# Side-chain edits at the interface between a nanobody and a bacterial RNA-binding protein

The target, an RNA-binding protein from the Terrabacteria group (possibly a single domain of it), had the sequence: MTSPTPQDVLIGTEGIRLGAFLKFAGVLDSGGDVKEAIIDGYVQVNGEIDRRRGRQLQVGDVVTFEGRSFRVQA

The starting binder, a nanobody (VHH), had the sequence: QVQLQESGGGLVQAGSSLRLACAATGSTSNIKVMGWYRQAPGKQRGMVAIINRGGIARYADSVKGRFTISRDNAKNTVYLQMNSLKPEDTATYYCHASSNVYTGGTYYLQQYWGQGTQVTVSS

Predicted structure:
Amino acid sequence: MTSPTPQDVLIGTEGIRLGAFLKFAGVLDSGGDVKEAIIDGYVQVNGEIDRRRGRQLQVGDVVTFEGRSFRVQA
Amino acid sequence: QVQLQESGGGLVQAGSSLRLACAATGSTSNIKVMGWYRQAPGKQRGMVAIINRGGIARYADSVKGRFTISRDNAKNTVYLQMNSLKPEDTATYYCHASSNVYTGGTYYLQQYWGQGTQVTVSS
């Protein structure tokens, strides 16, 4: 089920890499699962597929996985 | 809705250790992230360490390797073990918690802050 409003995830800093964000948000449990999901194209950033685990996210960016959306917040 | 109470601050000499604790009470079931921020006189409040429900922690670079955050979800309590303290660690340390509150069909971010506990590290 896709939420119309992203859930905010407070990261405490001005940025975070995509892979670290998915782990910290509790979306995926392991680094292997995170890497696989990103590389295989299952993760969107601001509505576009992003295959880079090292993609630097900024405050306000929205990450979507399995129909759930999470917004980066400081 | 959520109240945070810090404990464990004090005056110590450089090289010493302190352990901070923060207990959350009230509507605690939706708390996702807990942690510690600090503010020294004349500086902005900055993140020290935060931890999610699953135990994944993030640290400021200045404290990595010296501080350890942990969380007891059953007690809704977060701890900060501060080792090898330096005078630069002198600050008021604030407990922080965040949750997503569901109201009117929409999730809203709520943030909660403790009153602060003073940590002073003398050389």

Residues are numbered sequentially along each chain, without an antibody numbering scheme. The target site comprised a helix bearing F24, a strand running from Q7 to L10, and the loop from I11 to I16. Initially, the binder's CDR1 and CDR2 gathered around F24, CDR2 also reached the loop, and CDR3 lay along the strand.

All structures and changes in binding described here were computed, not measured. Each variant was built from, and compared with, the best design up to that point, termed the parent sequence.

## 1. N52I

Binder residue N52, in CDR2, lay against target F24 and hydrogen-bonded to its backbone. With N52I in place, the binder was predicted to fall far short of the parent sequence. No reliable pose was obtained. Isoleucine cannot form side-chain hydrogen bonds, so the loss of that anchor was a likely cause.

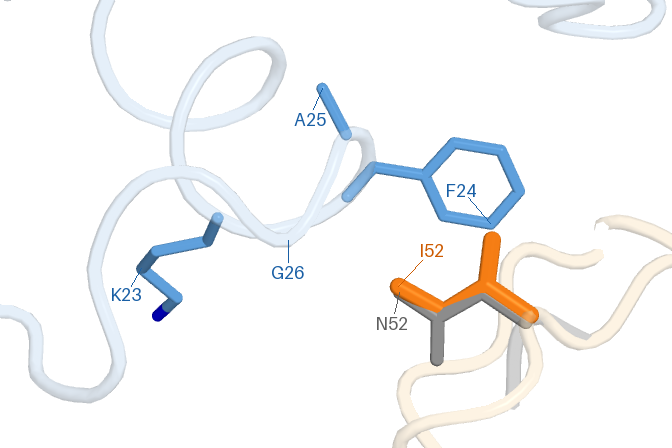
N52I overlaid on the parent pose beside target K23 to G26, with the old side chain in gray, the new one in orange and target residues in blue. Dashes in these pictures mark polar contacts in a single prediction; the text goes by what most predictions agree on, which may be fewer bonds.

## 2. R58N

The binder's R58, also in CDR2, hydrogen-bonded to target T13 and the I11 backbone while resting on I16 and F24. The R58N variant was predicted to bind less strongly than the parent sequence. Its placement was uncertain, but asparagine was probably too short to serve both the loop and the helix.

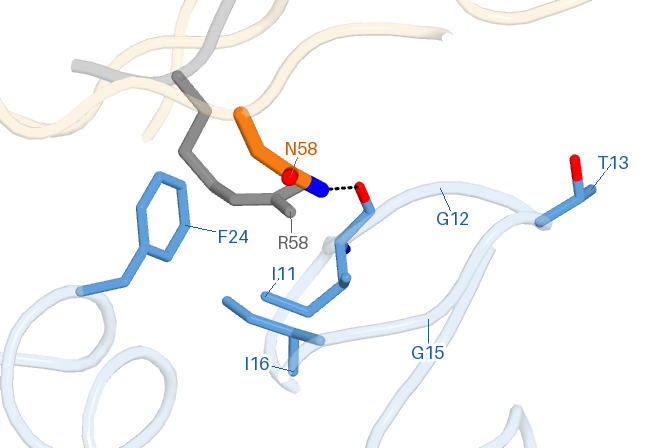
R58N with target I11, G12, T13, G15, I16 and F24.

## 3. N52I/Y107W

N52I, at the binder's link to the F24 backbone, was combined with an edit to CDR3 residue Y107, which contacted target Q7. In terms of predicted binding, N52I/Y107W was a large step backward, and no dependable pose emerged. Since N52I alone had been similarly damaging, the result said little about tryptophan.

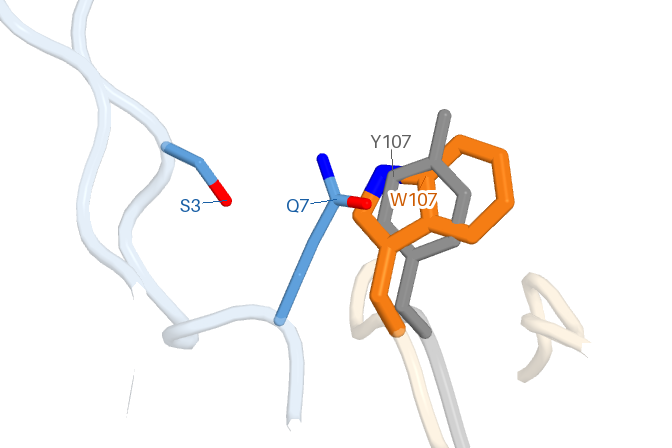
Y107W overlaid on the parent pose near target S3 and Q7.

## 4. N100Q

N100, in the binder's CDR3, only grazed target Q7 and D8. In the prediction, N100Q appeared to hurt binding severely, and the complex could not be modelled with confidence. Such faint contacts did not explain why one extra methylene group should cost so much.

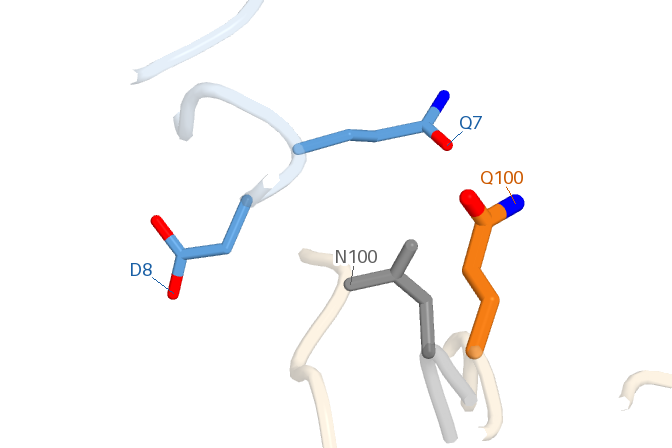
N100Q overlaid on the parent pose beside target Q7 and D8.

## 5. I51R

Binder I51, in CDR2, made only marginal contact with target F24. The I51R variant was expected to keep roughly the affinity of the parent sequence and was not adopted. Arginine was equally peripheral to F24, suggesting that this side chain contributed little to the interface.

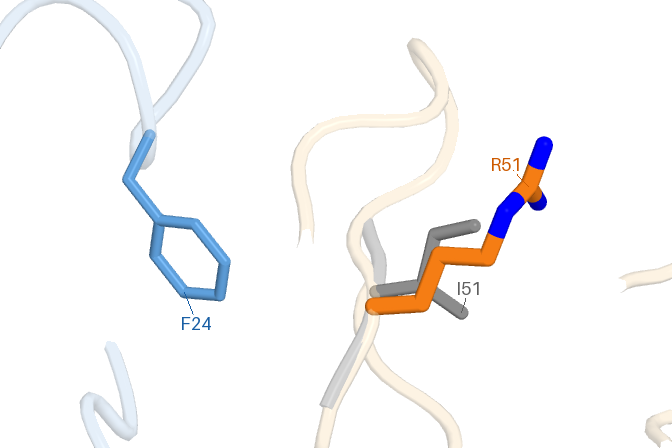
I51R with target F24.

## 6. V33I/I50L

Binder V33, in CDR1, packed against target F24, while I50, in CDR2, touched both I11 and F24. With V33I/I50L in place, the binder outperformed the parent sequence in the prediction, and both edits were carried forward.

The new side chains kept the same partners. Elsewhere, binder N52 gained a hydrogen bond to the target's K23 backbone, and the backbone of binder Y107 gained one to T5. Slightly larger or reshaped aliphatic groups may have fitted the phenyl ring more closely, although neither edit could be credited individually.

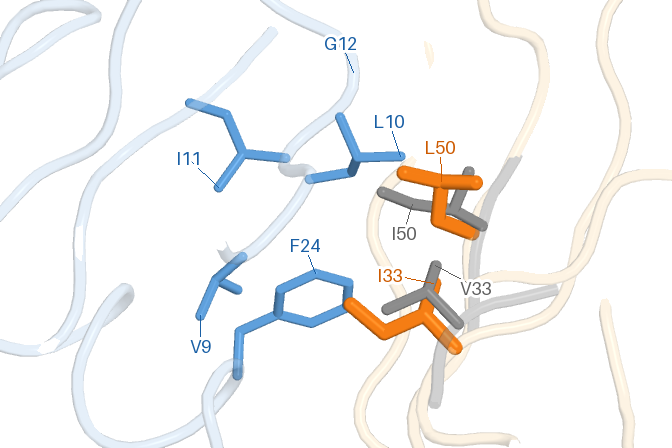
V33I/I50L with target V9 to G12 and F24.

## 7. N52D/G105S

Binder N52 now hydrogen-bonded to the backbone of both K23 and F24, whereas G105, in CDR3, scarcely reached target T5. The N52D/G105S variant was predicted to bind far less strongly than the parent sequence and had no trustworthy pose. Aspartate resembles asparagine in shape but cannot donate a hydrogen bond to backbone carbonyls, which may explain the loss. A contribution from G105S could not be excluded.

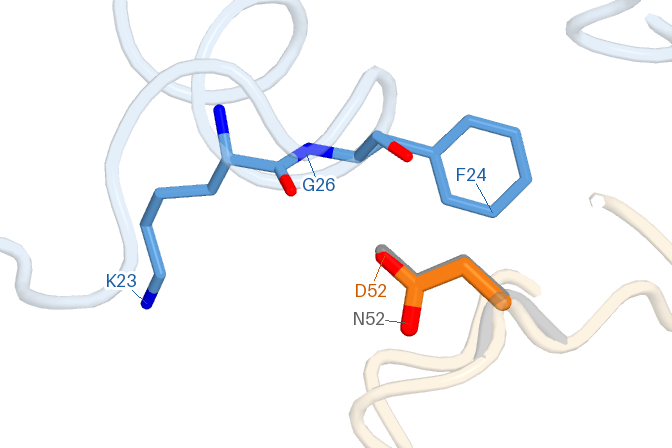
N52D overlaid on the parent pose near target K23, F24 and G26.

## 8. K32N

K32, in the binder's CDR1, had no persistent contact with the target. For computed binding, K32N was neither a gain nor a loss, and the parent sequence was retained. Asparagine likewise found no steady partner, consistent with a position outside the interface.

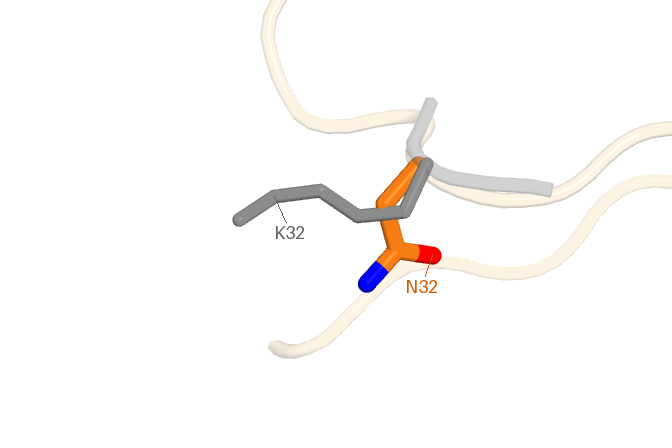
K32N, with no target residue near enough to be drawn.

## 9. N52L/I56L

Both of these binder CDR2 residues lay against target F24, with N52 also supplying its backbone hydrogen bonds. N52L/I56L appeared highly detrimental to predicted binding, and the pose was unresolved. The effect of I56L could not be separated, but every replacement of N52 had now accompanied a large loss, pointing to a need for its amide.

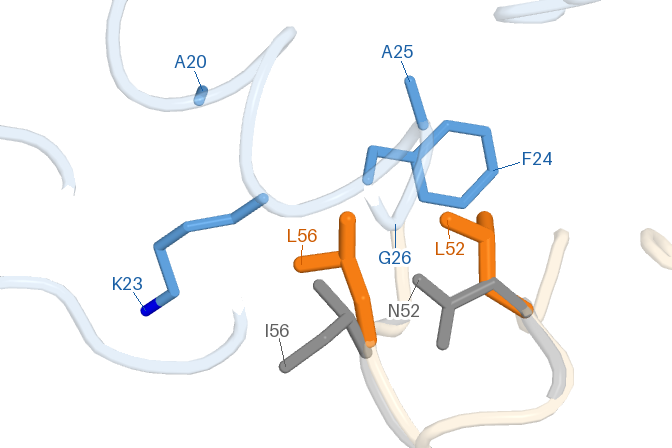
N52L/I56L overlaid on the parent pose near target A20 and K23 to G26.

## 10. Y107F

Binder Y107 rested on target P6 and Q7 and hydrogen-bonded to T5 through its own backbone. The Y107F variant was expected to retain about the affinity of the parent sequence and was not kept. Phenylalanine preserved only the Q7 contact, suggesting that the hydroxyl group and the contacts with T5 and P6 were dispensable.

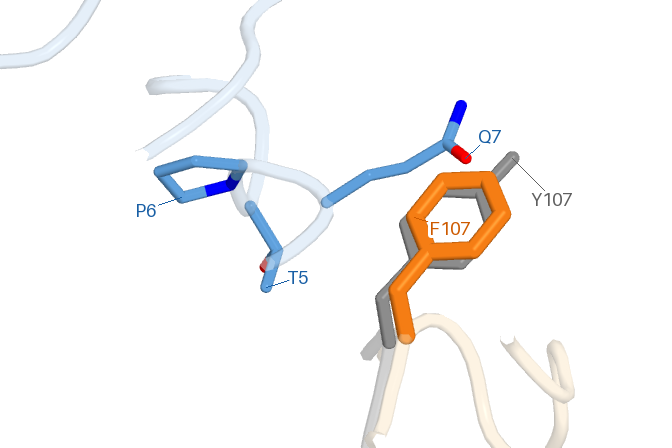
Y107F with target T5, P6 and Q7.

## 11. I33V/T106S

Binder I33 contacted target F24, and T106, in CDR3, contacted T5. With I33V/T106S in place, the binder was predicted to underperform the parent sequence. No pose could be assigned with confidence. Each edit removed a methyl group, so looser packing was plausible at either position.

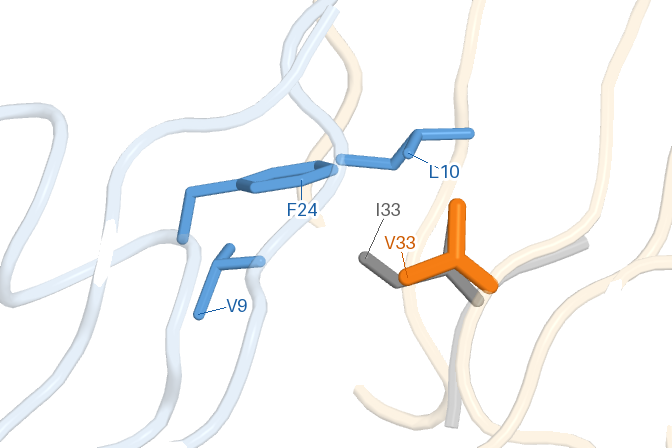
I33V with target V9, L10 and F24.

## 12. Y107I

This edit again replaced binder Y107, which lay along target T5, P6 and Q7. The Y107I variant was computed to bind less strongly than the parent sequence.

Isoleucine kept only the Q7 contact. Binder L109 and Q111 lost their packing on target L10, although H96 gained contact with it and R58 formed a hydrogen bond to the G15 backbone. Because phenylalanine had been tolerated, an aromatic ring may have positioned CDR3 better than a branched aliphatic group.

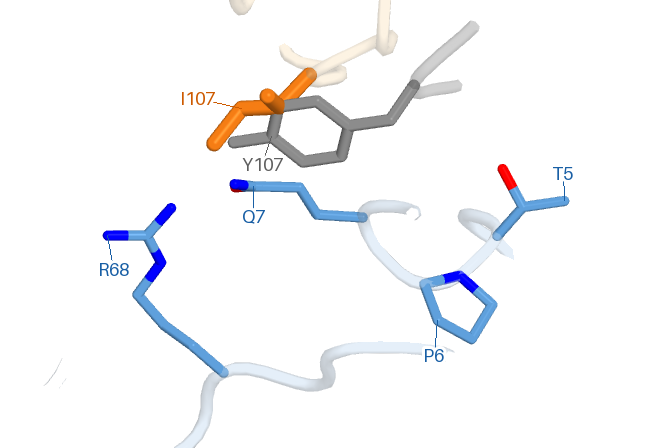
Y107I with target T5, P6, Q7 and R68.

## 13. N100Q

In the current parent sequence, binder N100 packed against target Q7 and hydrogen-bonded to the D8 backbone. In terms of predicted binding, N100Q was a step backward.

The pose shifted, leaving glutamine only brushing target R68. Binder Y107 lost its contacts with T5 and Q7, and R58 lost its bond to T13. New contacts from framework residue Y37 to target L10 and A74 evidently did not compensate. Together with variant 4, this suggested that the longer amide fitted poorly beside the strand.

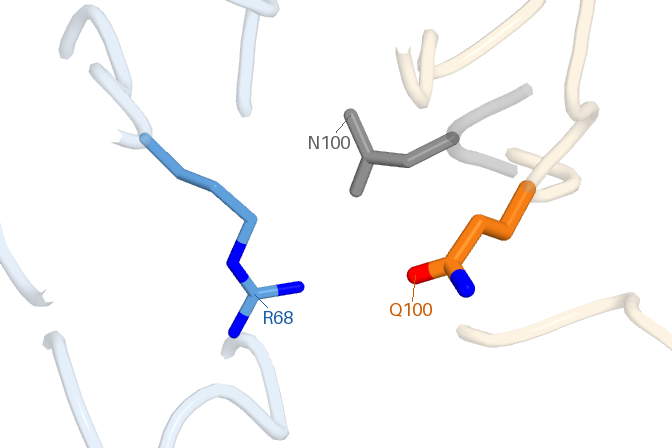
N100Q near target R68, with the parent binder overlaid on the new pose.

## 14. S98P/Y107R

In the binder's CDR3, S98 was barely in contact with target L10, while Y107 lay along T5 to Q7. S98P/Y107R seemed to impair predicted binding greatly and yielded no credible pose. Proline could have distorted the loop, or arginine could have been a poor substitute for the ring; the two effects were not separable.

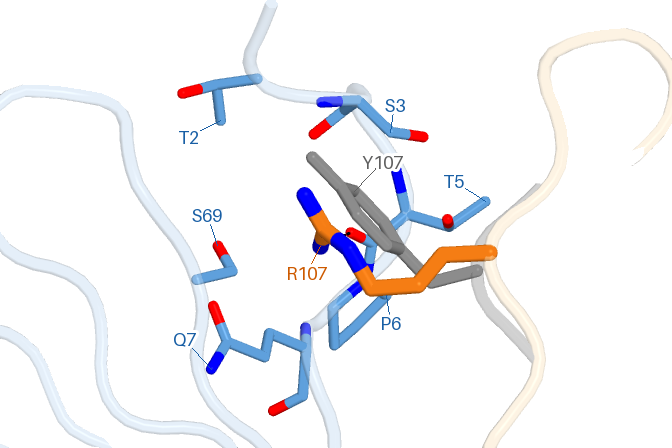
Y107R with target T2, S3, T5, P6, Q7 and S69.

## 15. Q111W

Binder Q111, late in CDR3, packed against target L10. The Q111W variant was expected to lose much of its affinity, and its position on the target was poorly defined. Although tryptophan can pack well on leucine, the indole may have been too bulky for this space.

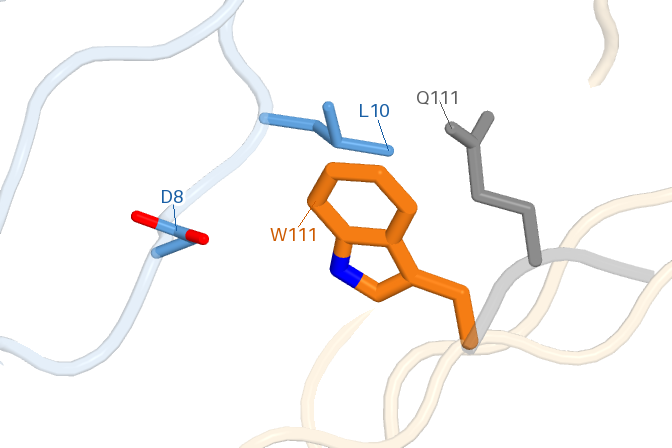
Q111W with target D8 and L10.

## 16. I56D/L109Y

Binder I56 rested on target F24, and L109, in CDR3, on D8 and L10. With I56D/L109Y in place, the binder was predicted to outperform the parent sequence, and this variant became the new parent.

The pose shifted. D56 formed a salt bridge with target K23 while remaining against F24. Y109 packed on V9 and A25, hydrogen-bonded to the A25 backbone, and used its own backbone to bond to Q7. Binder Y37 gained contact with L10 and A74, and R58 with I11, whereas the N52–K23 and R58–T13 hydrogen bonds and the packing of N100 on Q7 were lost. Both charge pairing and a tyrosine spanning strand and helix could have contributed to the gain.

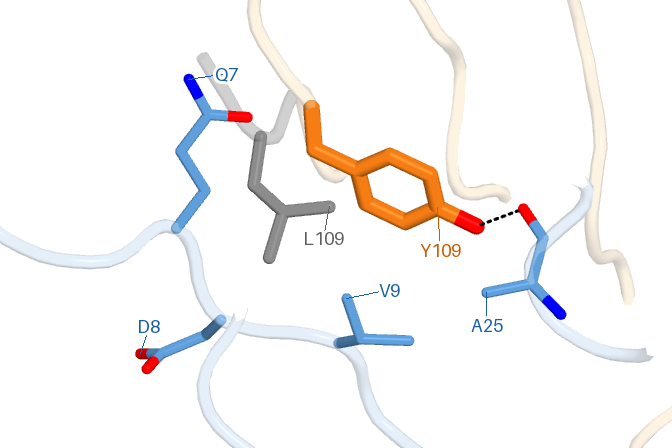
L109Y with target Q7, D8, V9 and A25, with the parent binder overlaid on the new pose.

## 17. Y108L

Y108, in the binder's CDR3, only skimmed target Q7. The Y108L variant was predicted to bind more strongly than the parent sequence, and the edit was retained. Leucine made merely glancing contact with Q7 and R68, so the contacts did not account for the improvement.

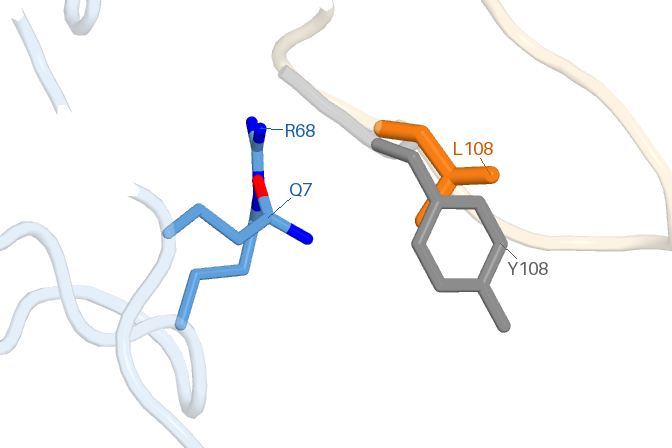
Y108L with target Q7 and R68.

## 18. Y107W

In the shifted pose, binder Y107 lay only loosely against target Q7 and R68. In terms of computed binding, Y107W was an improvement over the parent sequence and was carried forward.

Tryptophan packed against R68, and its backbone hydrogen-bonded to Q7. The broad indole probably offered the arginine a better surface than tyrosine had. In variant 3, this edit had been paired with N52I and made in a different pose, either of which could have concealed a benefit.

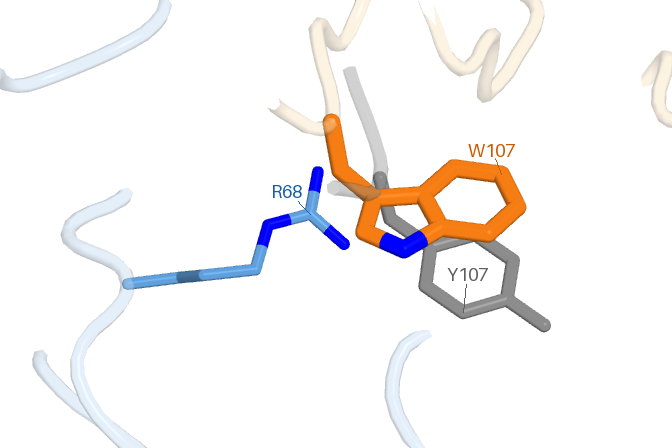
Y107W with target R68.

## 19. Y109L

Binder Y109 contacted target Q7, V9 and A25, with hydrogen bonds to Q7 and the A25 backbone. Y109L appeared to hurt predicted binding and was not adopted.

Leucine kept the backbone bond to Q7 and the packing on Q7 and V9, but no longer reached A25. Binder I33 also lost contact with A25, and Q111 with L10. This single edit supported the inference that tyrosine's length and hydroxyl group helped to secure CDR3 against the helix.

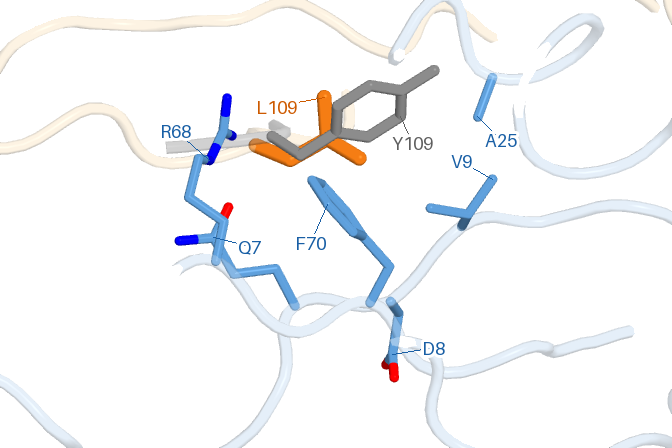
Y109L with target Q7, D8, V9, A25, R68 and F70.

## What the target favored in a binder

The best design was variant 18, which carried V33I/I50L/I56D/Y107W/Y108L/L109Y. It was predicted to bind far better than the starting design, with a confidently modelled interface.

Its sequence was: QVQLQESGGGLVQAGSSLRLACAATGSTSNIKIMGWYRQAPGKQRGMVALINRGGDARYADSVKGRFTISRDNAKNTVYLQMNSLKPEDTATYYCHASSNVYTGGTWLYQQYWGQGTQVTVSS

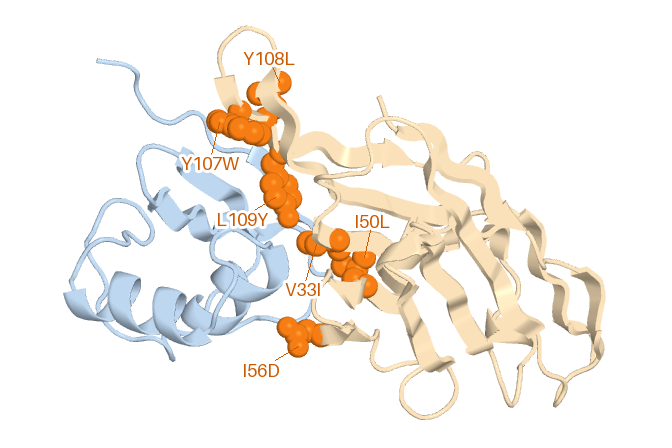
The final complex, with the target in pale blue, the binder in pale orange and side chains that differ from the start as orange spheres.

At the helix, the predictions favored enclosing target F24 with aliphatic side chains at binder positions 33 and 50, and keeping asparagine at 52 to bond with the K23 and F24 backbone. Aspartate at 56 paired with K23, although its benefit was never isolated. At the target loop, they favored the long arginine at 58, which reached the backbone of I11, E14 and G15. Target E14 also formed a salt bridge with framework K64, but lay near the like charge of binder D61.

Along the strand, the favored binder residues were tyrosine at 109, bridging V9 and A25, and tryptophan at 107, lying against R68; both bonded to Q7 through their backbones. Asparagine at 100 hydrogen-bonded to R68, while glutamine at 111 bonded to the D8 backbone and joined framework Y37 and W113 around L10. Leucine was preferred to tyrosine at 108, for no evident structural reason.

The predictions argued against replacing binder N52, shortening R58, lengthening N100, or placing isoleucine at 107, leucine at 109 in the final pose, or tryptophan at 111. The edits tried at the peripheral positions 32 and 51 offered no expected advantage.